Designing a minibinder against a PhiE125 gp8 family phage protein

The binder covers a mostly helical surface of its target, a PhiE125 gp8 family phage protein. Nonpolar side chains lie among charged and polar ones there, bordered by a strand and several loops. All structures and binding effects described here come from computation, and none is measured in a laboratory.

Target sequence: MAVTITQNEIAPDQFPEIAPYPHRHVDDLLPEEAALSHMVIWQRIEQYIAYRFVPRTVVWHVEGEGHWTPPLAPATITAALVWENGGWSETTLPAGPYGYCLPGDGPYKITATVGEEGATVPEDVHEAYRRLHEYFRGVAEQFKADAALRSFDGDDIAPNWTARALQLSGAADLLRPYRRV

Starting binder, 75 residues: HSDEEQDEKDARAIAMFEGLIESAEEDLEYYAQNPSSSSSPAAQQRIAWAKDLVERAKRVIAKIKQRRAERRRRQ

Here is the predicted structure of the unmutated complex.
Amino acid sequence: MAVTITQNEIAPDQFPEIAPYPHRHVDDLLPEEAALSHMVIWQRIEQYIAYRFVPRTVVWHVEGEGHWTPPLAPATITAALVWENGGWSETTLPAGPYGYCLPGDGPYKITATVGEEGATVPEDVHEAYRRLHEYFRGVAEQFKADAALRSFDGDDIAPNWTARALQLSGAADLLRPYRRV
Amino acid sequence: HSDEEQDEKDARAIAMFEGLIESAEEDLEYYAQNPSSSSSPAAQQRIAWAKDLVERAKRVIAKIKQRRAERRRRQ
């Protein structure tokens, strides 16, 4: 089985727009500030899931012969290099029933476009975004409540600290179908 | 928008970005304390983006604080 050794993902410049809850939003941010918060929320979602809804370039280094599935989806391979004779040579990745079947030990440097132009964002992802947005907008108003939850039960919180906002907002359950474990 | 109203909006924006920074710094602290958990490609990406997030959010906070200070000098 082939193993992915590194992943270098180029963050996209823009993310899909998500309609806010009706009657819930006050425009408290300048356009530049709103754009950053929009990107941050999407990056939190994308860190939790393997699926990508806007195209970006990803480069993987992979070692080993046999089955390899790209760690992110949907992936279209645009270039593949194999290390041989002290240098990188162009190669192709043979298709297999569950991705690709690498013909030798490599290592490989694989470049892909991950995500499709114009992809539809599923409704549960829309809802996850809205819950995270509401969570972060309320962070100052909810500070004491959040602190009490942390002091009471640190051991029962998910082991990934990035997931605290996802868990407390309820977004994690909505995003679970889009993860690879 | 009155100056008081804008000061309140700026304070809420600062608090939001401070919360985002705190969340990212908790992640960075977790990975620093758990090196075996930081070796995967996904963890390395999370660390890099968390560091970038912190820097960008700090710059936004600084810009907001600068605008508040300029507004207060005019009062």
């Amino acid at each position: 089985m082939a193993v992915t050794i590194t992943q270098n993902e180029i963050a996209p410049d823009q993310f899909p727009e998500i309609a806010p809850y009706p009657h819930r939003h006050v425009d408290d941010l300048l356009p530049e500030e709103a754009a950053l918060s929009h990107m941050v929320i999407w990056q939190r979602i994308e860190q939790y899931i393997a699926y990508r809804f806007v195209p970006r370039t990803v480069v993987w280094h992979v070692e080993g012969e046999g089955h390899w599935t790209p760690p992110l989806a949907p992936a279209t391979i645009t270039a593949a290099l194999v290390w041989e004779n002290g240098g990188w040579s162009e190669t192709t990745l043979p298709a297999g029933p569950y991705g690709y079947c690498l013909p030798g030990d490599g290592p490989y440097k694989i470049t892909a476009t991950v995500g499709e132009e114009g992809a539809t964002v599923p409704e549960d992802v829309h809802e996850a975004y809205r819950r995270l947005h509401e969570y972060f907008r309320g962070v100052a108003e909810q500070f004491k409540a959040d602190a009490a939850l942390r002091s009471f039960d640190g051991d029962d919180i998910a082991p990934n600290w990035t997931a605290r906002a996802l868990q407390l907002s309820g977004a994690a359950d909505l995003l679970r179908p889009y993860r690879r474990v | 928008h009155s100056d008081e109203e804008q000061d309140e909006k700026d304070a809420r924006a600062i608090a939001m970005f401070e919360g985002l920074i705190e969340s990212a710094e908790e992640d960075l602290e977790y990975y620093a304390q758990n090196p075996s958990s930081s070796s995967s490609p996904a963890a390395q990406q999370r660390i890099a983006w968390a560091k970038d997030l912190v820097e960008r959010a700090k710059r936004v906070i600084a810009k907001i604080k600068q605008r508040r200070a300029e507004r207060r000098r005019r009062q």

Each step mutates the best design so far and is compared with it. Mutations always belong to the binder.

1. Would F17H, A24P and E26F, all in helix 1, strengthen the binder's grip? Result: No, the predicted grip weakens. Beforehand, binder F17 rests on target E33, L36 and S37, and binder E26 on target W161. The variant cannot be placed reliably, so its contacts are unknown. Proline may disturb the helix, and histidine is more polar than the ring it replaces.

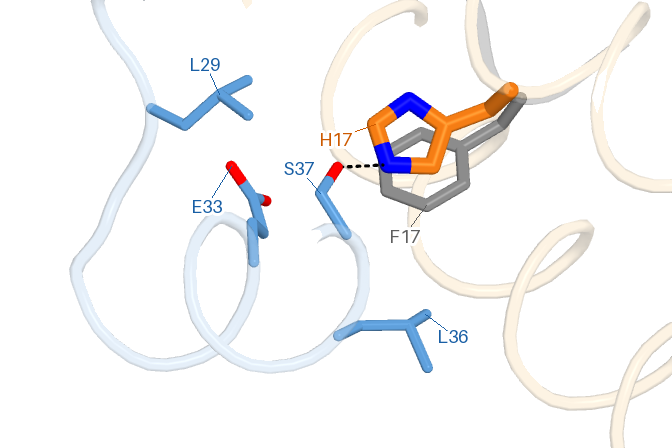
F17H beside target L29, E33, L36 and S37, with the old side chain gray, the new one orange and target residues blue. Each close-up shows one of several predicted models, with close polar atoms joined by dashes; a bond that most other predictions lack is treated as absent in the text.

2. Would switching to the D27V, Q45H and R56F variant improve our hit? Result: No, a setback is predicted. Binder D27 forms a salt bridge with target R44 and hydrogen-bonds to target T162, which valine's side chain cannot do. In helix 3, binder Q45 hydrogen-bonds to target E9, and binder R56 lies against target L36 and M39. No dependable pose emerges to show which change matters.

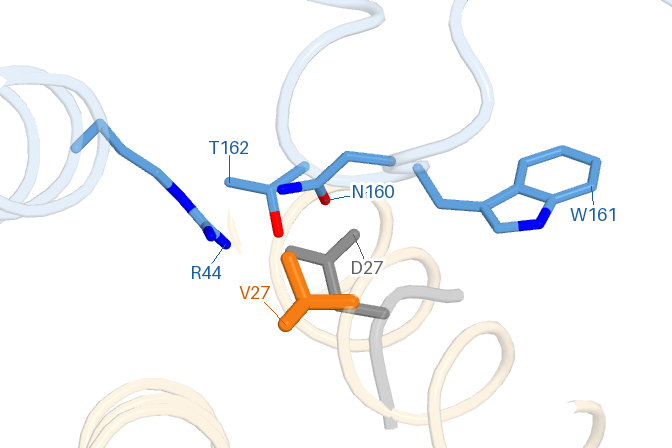
D27V overlaid on the earlier pose, near target R44, W161 and T162.

3. Should we expect E26D, D27E and R56Y to boost binding? Result: No, expect a decline. The variant's placement is uncertain. Both acidic swaps preserve charge, so side-chain length may matter near target W161 and R44, but the tyrosine could equally be responsible.

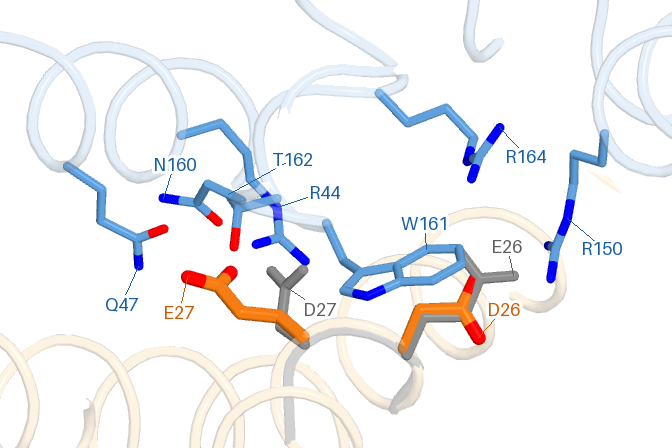
D27E and E26D overlaid on the earlier pose, near target R44, W161 and T162.

4. Do R46Q and V60M, in helix 3, compromise binding? Result: No, they bring a large predicted improvement and are carried forward. Binder Q46 keeps the arginine's hydrogen bond to the backbone of target Q47 while shedding a positive charge. Where binder V60 meets only target L36, methionine also reaches target E32 and E33. Its length plausibly fills the site better, though neither mutation is tested alone.

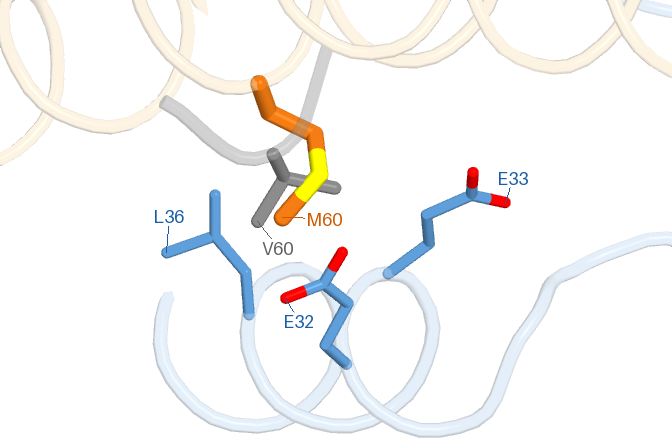
V60M beside target E32, E33 and L36.

5. Would A15V and A50K tighten the binder's hold? Result: Yes, predicted binding is far stronger, and both are kept. In helix 1, valine extends alanine's contact with target A140 to target F143 and P159, a nonpolar patch suited to the extra carbons. In helix 3, binder A50 only grazes target Q47, whereas lysine hydrogen-bonds to target Q43 and Q47, despite the like charge of target R44 nearby. Either mutation or both may supply the gain.

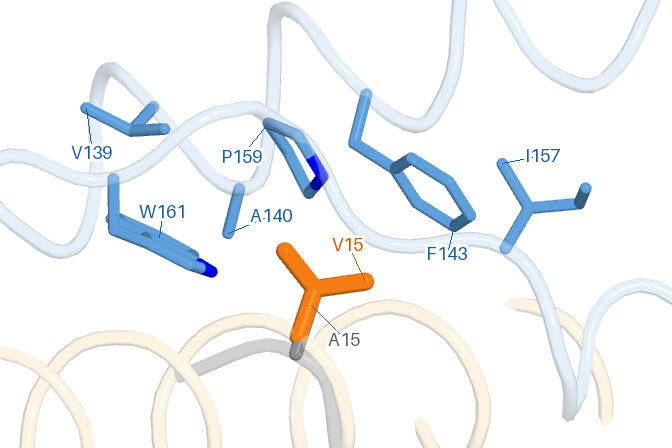
A15V beside target A140, F143 and P159.

6. Would adopting K50D and L53W improve on the best design so far? Result: No, it is a large computed setback. The shorter binder D50 keeps a hydrogen bond to target Q47 but loses target Q43. Binder L53 sits against target M39, V40 and Q43, while tryptophan meets target V40 and R44. Lost reach and excess bulk are both plausible causes.

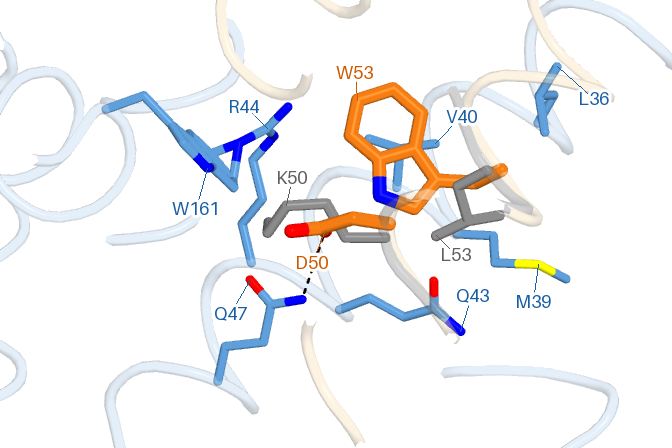
L53W and K50D among target M39, V40, Q43, R44 and Q47.

7. Is a boost likely from V15A, Q46R and M60V? Result: No, expect a steep decline. These reversions leave K50 as the binder's only change from the start, and no reliable pose remains. The lysine therefore seems insufficient without some of the others, which include the side chains reaching target F143, P159 and E32.

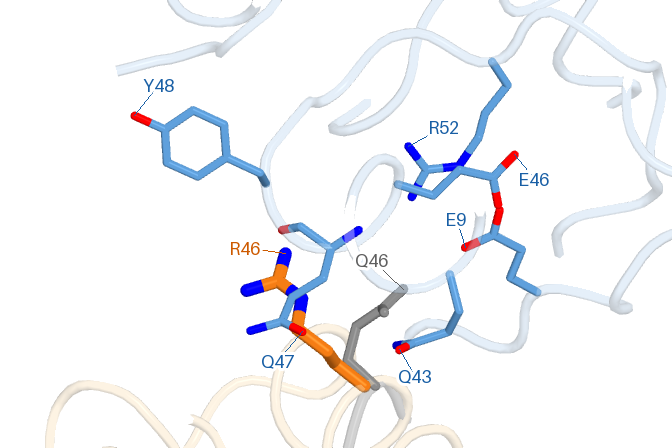
Q46R overlaid on the earlier pose, near target Q43 and Q47.

8. Do M16Y and E26V, in helix 1, compromise binding? Result: Yes, predicted binding suffers badly. Binder M16 touches target F136, and binder E26 at this stage hydrogen-bonds to the backbone of target A163. Valine's side chain cannot make that bond, but without a trustworthy pose the cause stays open.

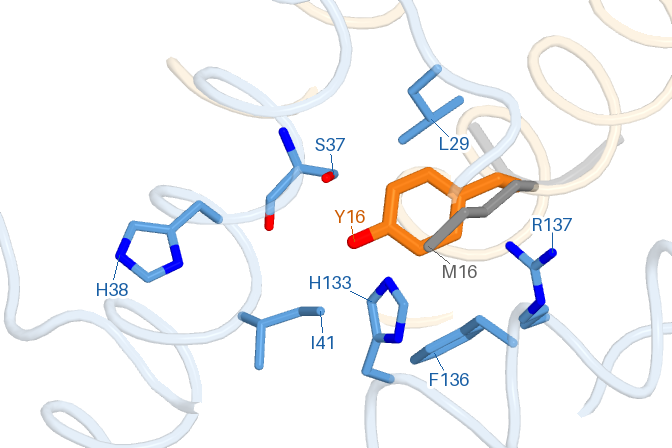
M16Y overlaid on the earlier pose, near target S37, H133 and F136.

9. Would E8I and D27A strengthen the grip? Result: No, the modelled grip weakens. Binder E8 loses its salt bridge to target K144, which isoleucine hardly reaches. Binder D27 loses its bridge to target R44, and alanine makes no lasting contact. Charge pairing along helix 1 appears useful, although the losses cannot be weighed separately.

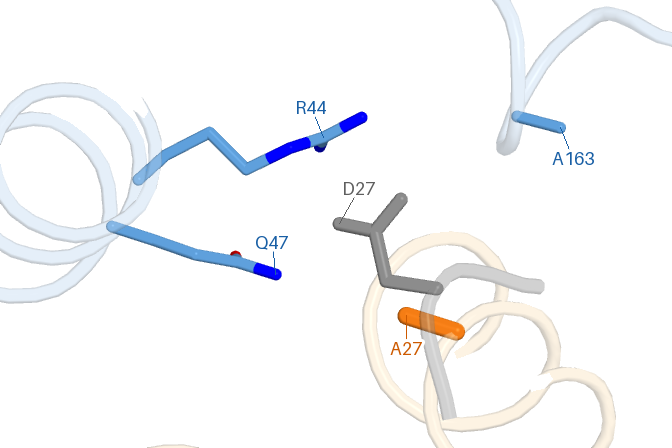
D27A beside target R44, Q47 and A163.

10. Would the W49Y and R72A variant give us a better hit? Result: No, a major setback is predicted. Binder W49, in helix 3, lies across target E9, A11 and Q43, while binder R72 has no stable target contact. The variant has no clear placement, but shrinking the broad tryptophan ring is the likelier cause.

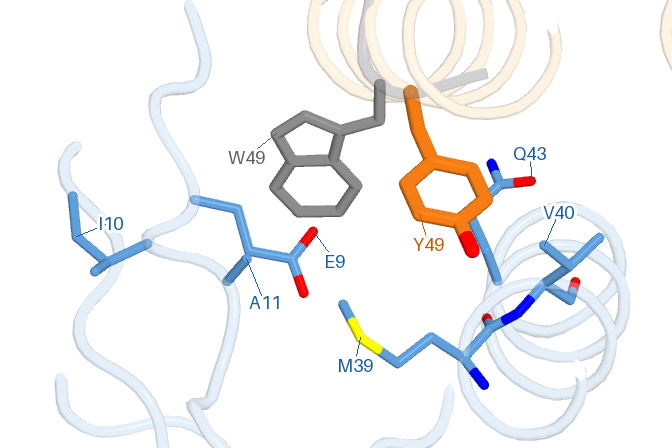
W49Y overlaid on the earlier pose, near target E9, A11 and Q43.

11. Should we expect Q45S and K63R to boost binding? Result: No, expect a sharp drop. Binder Q45 touches target N8 and hydrogen-bonds to the backbone of target E9, and serine may be too short to reach this strand. Binder K63 pairs with target E32, as arginine could in principle, but the new pose is too uncertain to tell.

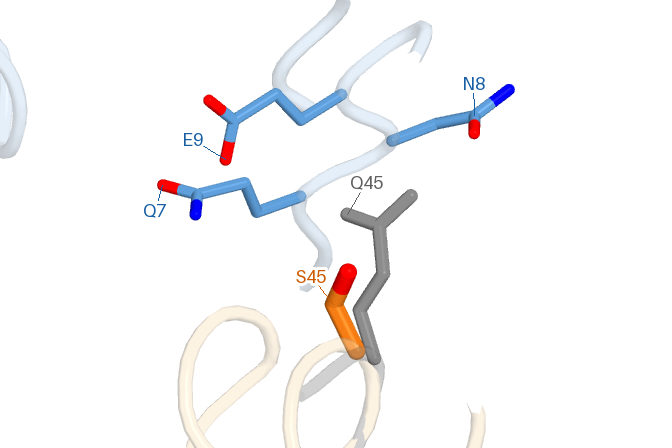
Q45S overlaid on the earlier pose, near target Q7, N8 and E9.

12. Do I14Y and L53P compromise binding relative to the best design so far? Result: Yes, the computed loss is large. Binder I14 has no steady partner, whereas tyrosine touches target S151 and F152 and hydrogen-bonds to the former's backbone. Proline, however, gives up most of leucine's contact with target M39, V40 and Q43 and may distort helix 3, probably outweighing the added contacts.

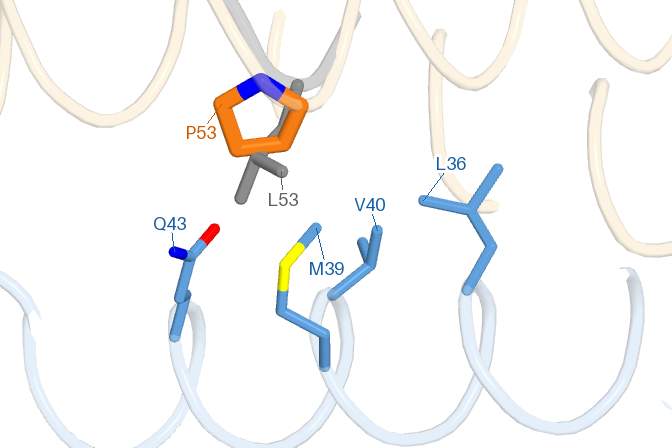
L53P beside target L36, M39, V40 and Q43.

13. Would I14M, Y31F and Q45E strengthen the binder's hold? Result: No, the predicted hold is far weaker. Binder I14 and Y31 have little contact to lose. Glutamate in place of binder Q45 would put a negative charge beside target E9, so repulsion is plausible, though there is no convincing pose to confirm it.

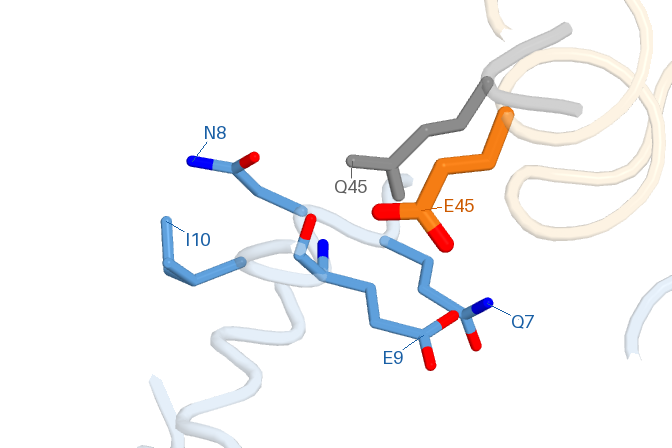
Q45E overlaid on the earlier pose, near target N8 and E9.

14. Would swapping in M16Y and W49Y improve our hit? Result: No, the prediction is a severe setback. The contacts of binder M16 with target F136, and of binder W49 with target E9, A11 and Q43, cannot be followed into a reliable new pose. W49Y also appears in step 10, which casts suspicion on it without isolating it.

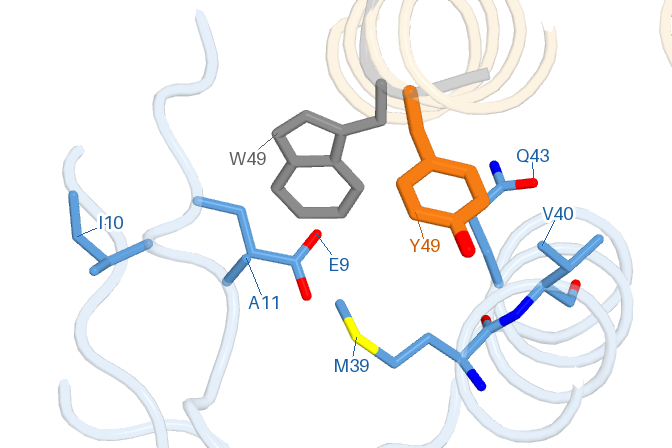
W49Y superimposed on the earlier pose, beside target E9, A11, M39 and Q43.

15. Are E8K, E18F and P41H likely to boost binding? Result: No, expect a large decline. Binder K8 would offer target K144 a like charge in place of a salt bridge. Binder P41, in a loop, fits against target I5, T6 and Q7, where histidine may fit poorly. Binder E18 only brushes target W161. The variant's position is unresolved, so these explanations are tentative.

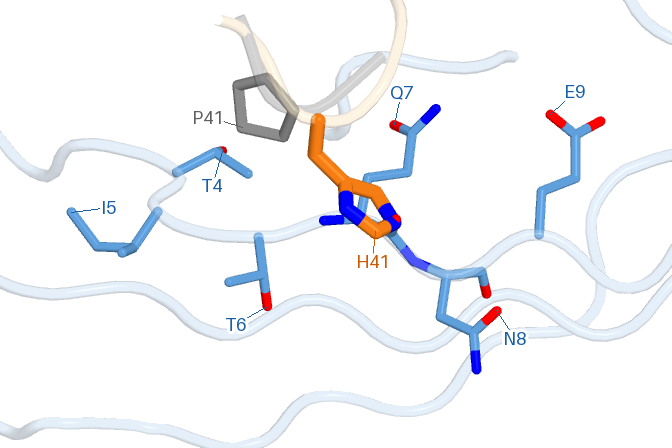
P41H overlaid on the earlier pose, near target I5, T6 and Q7.

16. Do A13G and R68Y compromise binding? Result: Yes, modelled binding falls greatly. Binder A13 skims target L29 and E33, glycine skims target F152, and binder position 68 has no steady contact either way. These contacts explain little. The pose shifts, however, and binder V15 loses target F143, perhaps because glycine loosens helix 1.

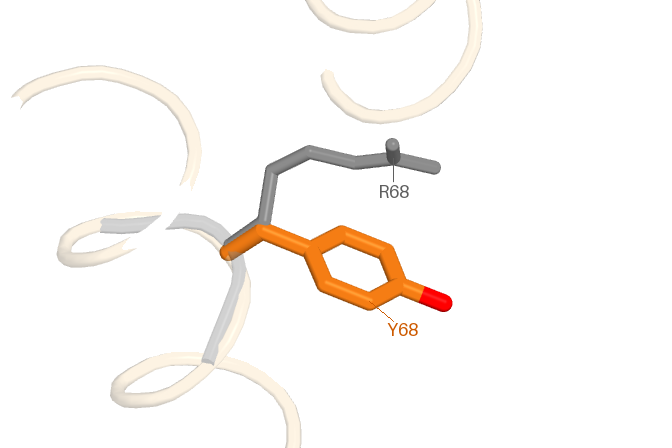
R68Y with the old binder overlaid on the new pose, and no target residue close enough to draw.

17. Would M16Y, E22Q and S23M, in helix 1, strengthen the grip? Result: Yes, predicted binding strengthens, and all three are kept. Binder M16 and S23 each touch only target F136. Binder Y16 adds target L29, S37, H133 and R137, hydrogen-bonding to the serine and histidine. Binder M23 adds target R44 and L132, while binder Q22 stays against target W161. Since M16Y also appears in the setbacks of steps 8 and 14, any benefit seems to depend on the accompanying mutations.

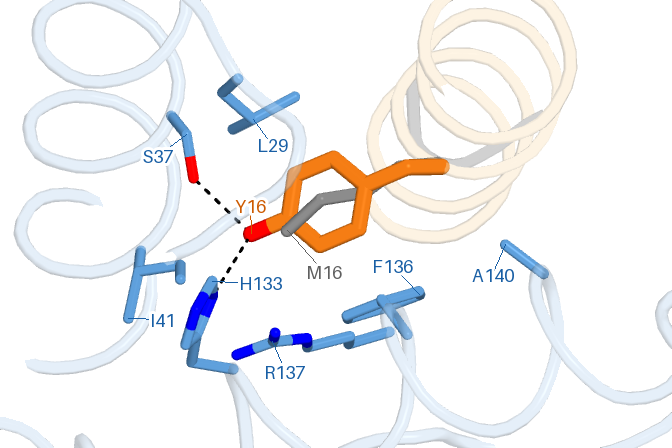
M16Y among target L29, S37, H133, F136 and R137.

The best design overall comes from step 17 and carries A15V, M16Y, E22Q, S23M, R46Q, A50K and V60M. Its interface is modelled with confidence, and it is predicted to bind far better than the start.

Final sequence: HSDEEQDEKDARAIVYFEGLIQMAEEDLEYYAQNPSSSSSPAAQQQIAWKKDLVERAKRMIAKIKQRRAERRRRQ

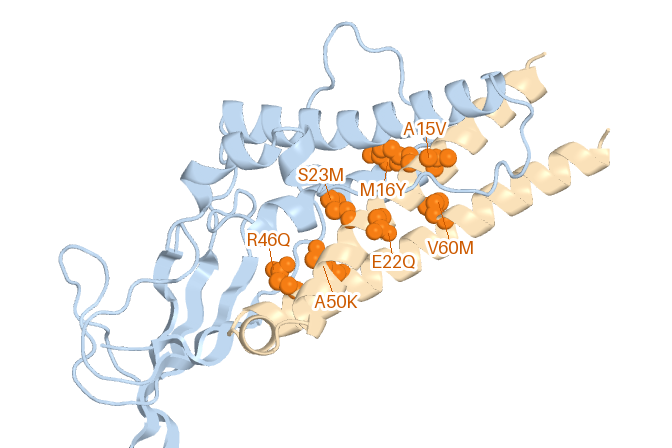
The final complex, with the target pale blue, the binder pale orange and side chains that differ from the start as orange spheres.

What does this target want from a binder? Along helix 1, the predictions favor fuller coverage of the surface around target F136, A140 and F143. The binder supplies a compact nonpolar valine at 15, hydrophobic F17 and L20, and a hydrogen-bonding aromatic at 16 in company with Q22 and a long, flexible M23. Acidic side chains at binder positions 8 and 27 appear to suit target K144 and R44, although only the latter bridge persists in the final model.

Along helix 3, the favored binder has a broad ring at 49, leucine at 53 against target M39 and V40, and a long nonpolar side chain at 60 over target L36. Binder Q45, Q46 and K50 provide long polar groups for the target's strand and its Q43 and Q47. Positive binder K63 and R67 pair with target E32 and E33, and binder P41 rests on the strand.

The predictions argue against proline or glycine within the helices, shortened polar side chains at binder positions 27, 45 and 50, tyrosine at binder position 49, and like charges facing target E9 or K144. Each caution is an inference from mutations made in groups.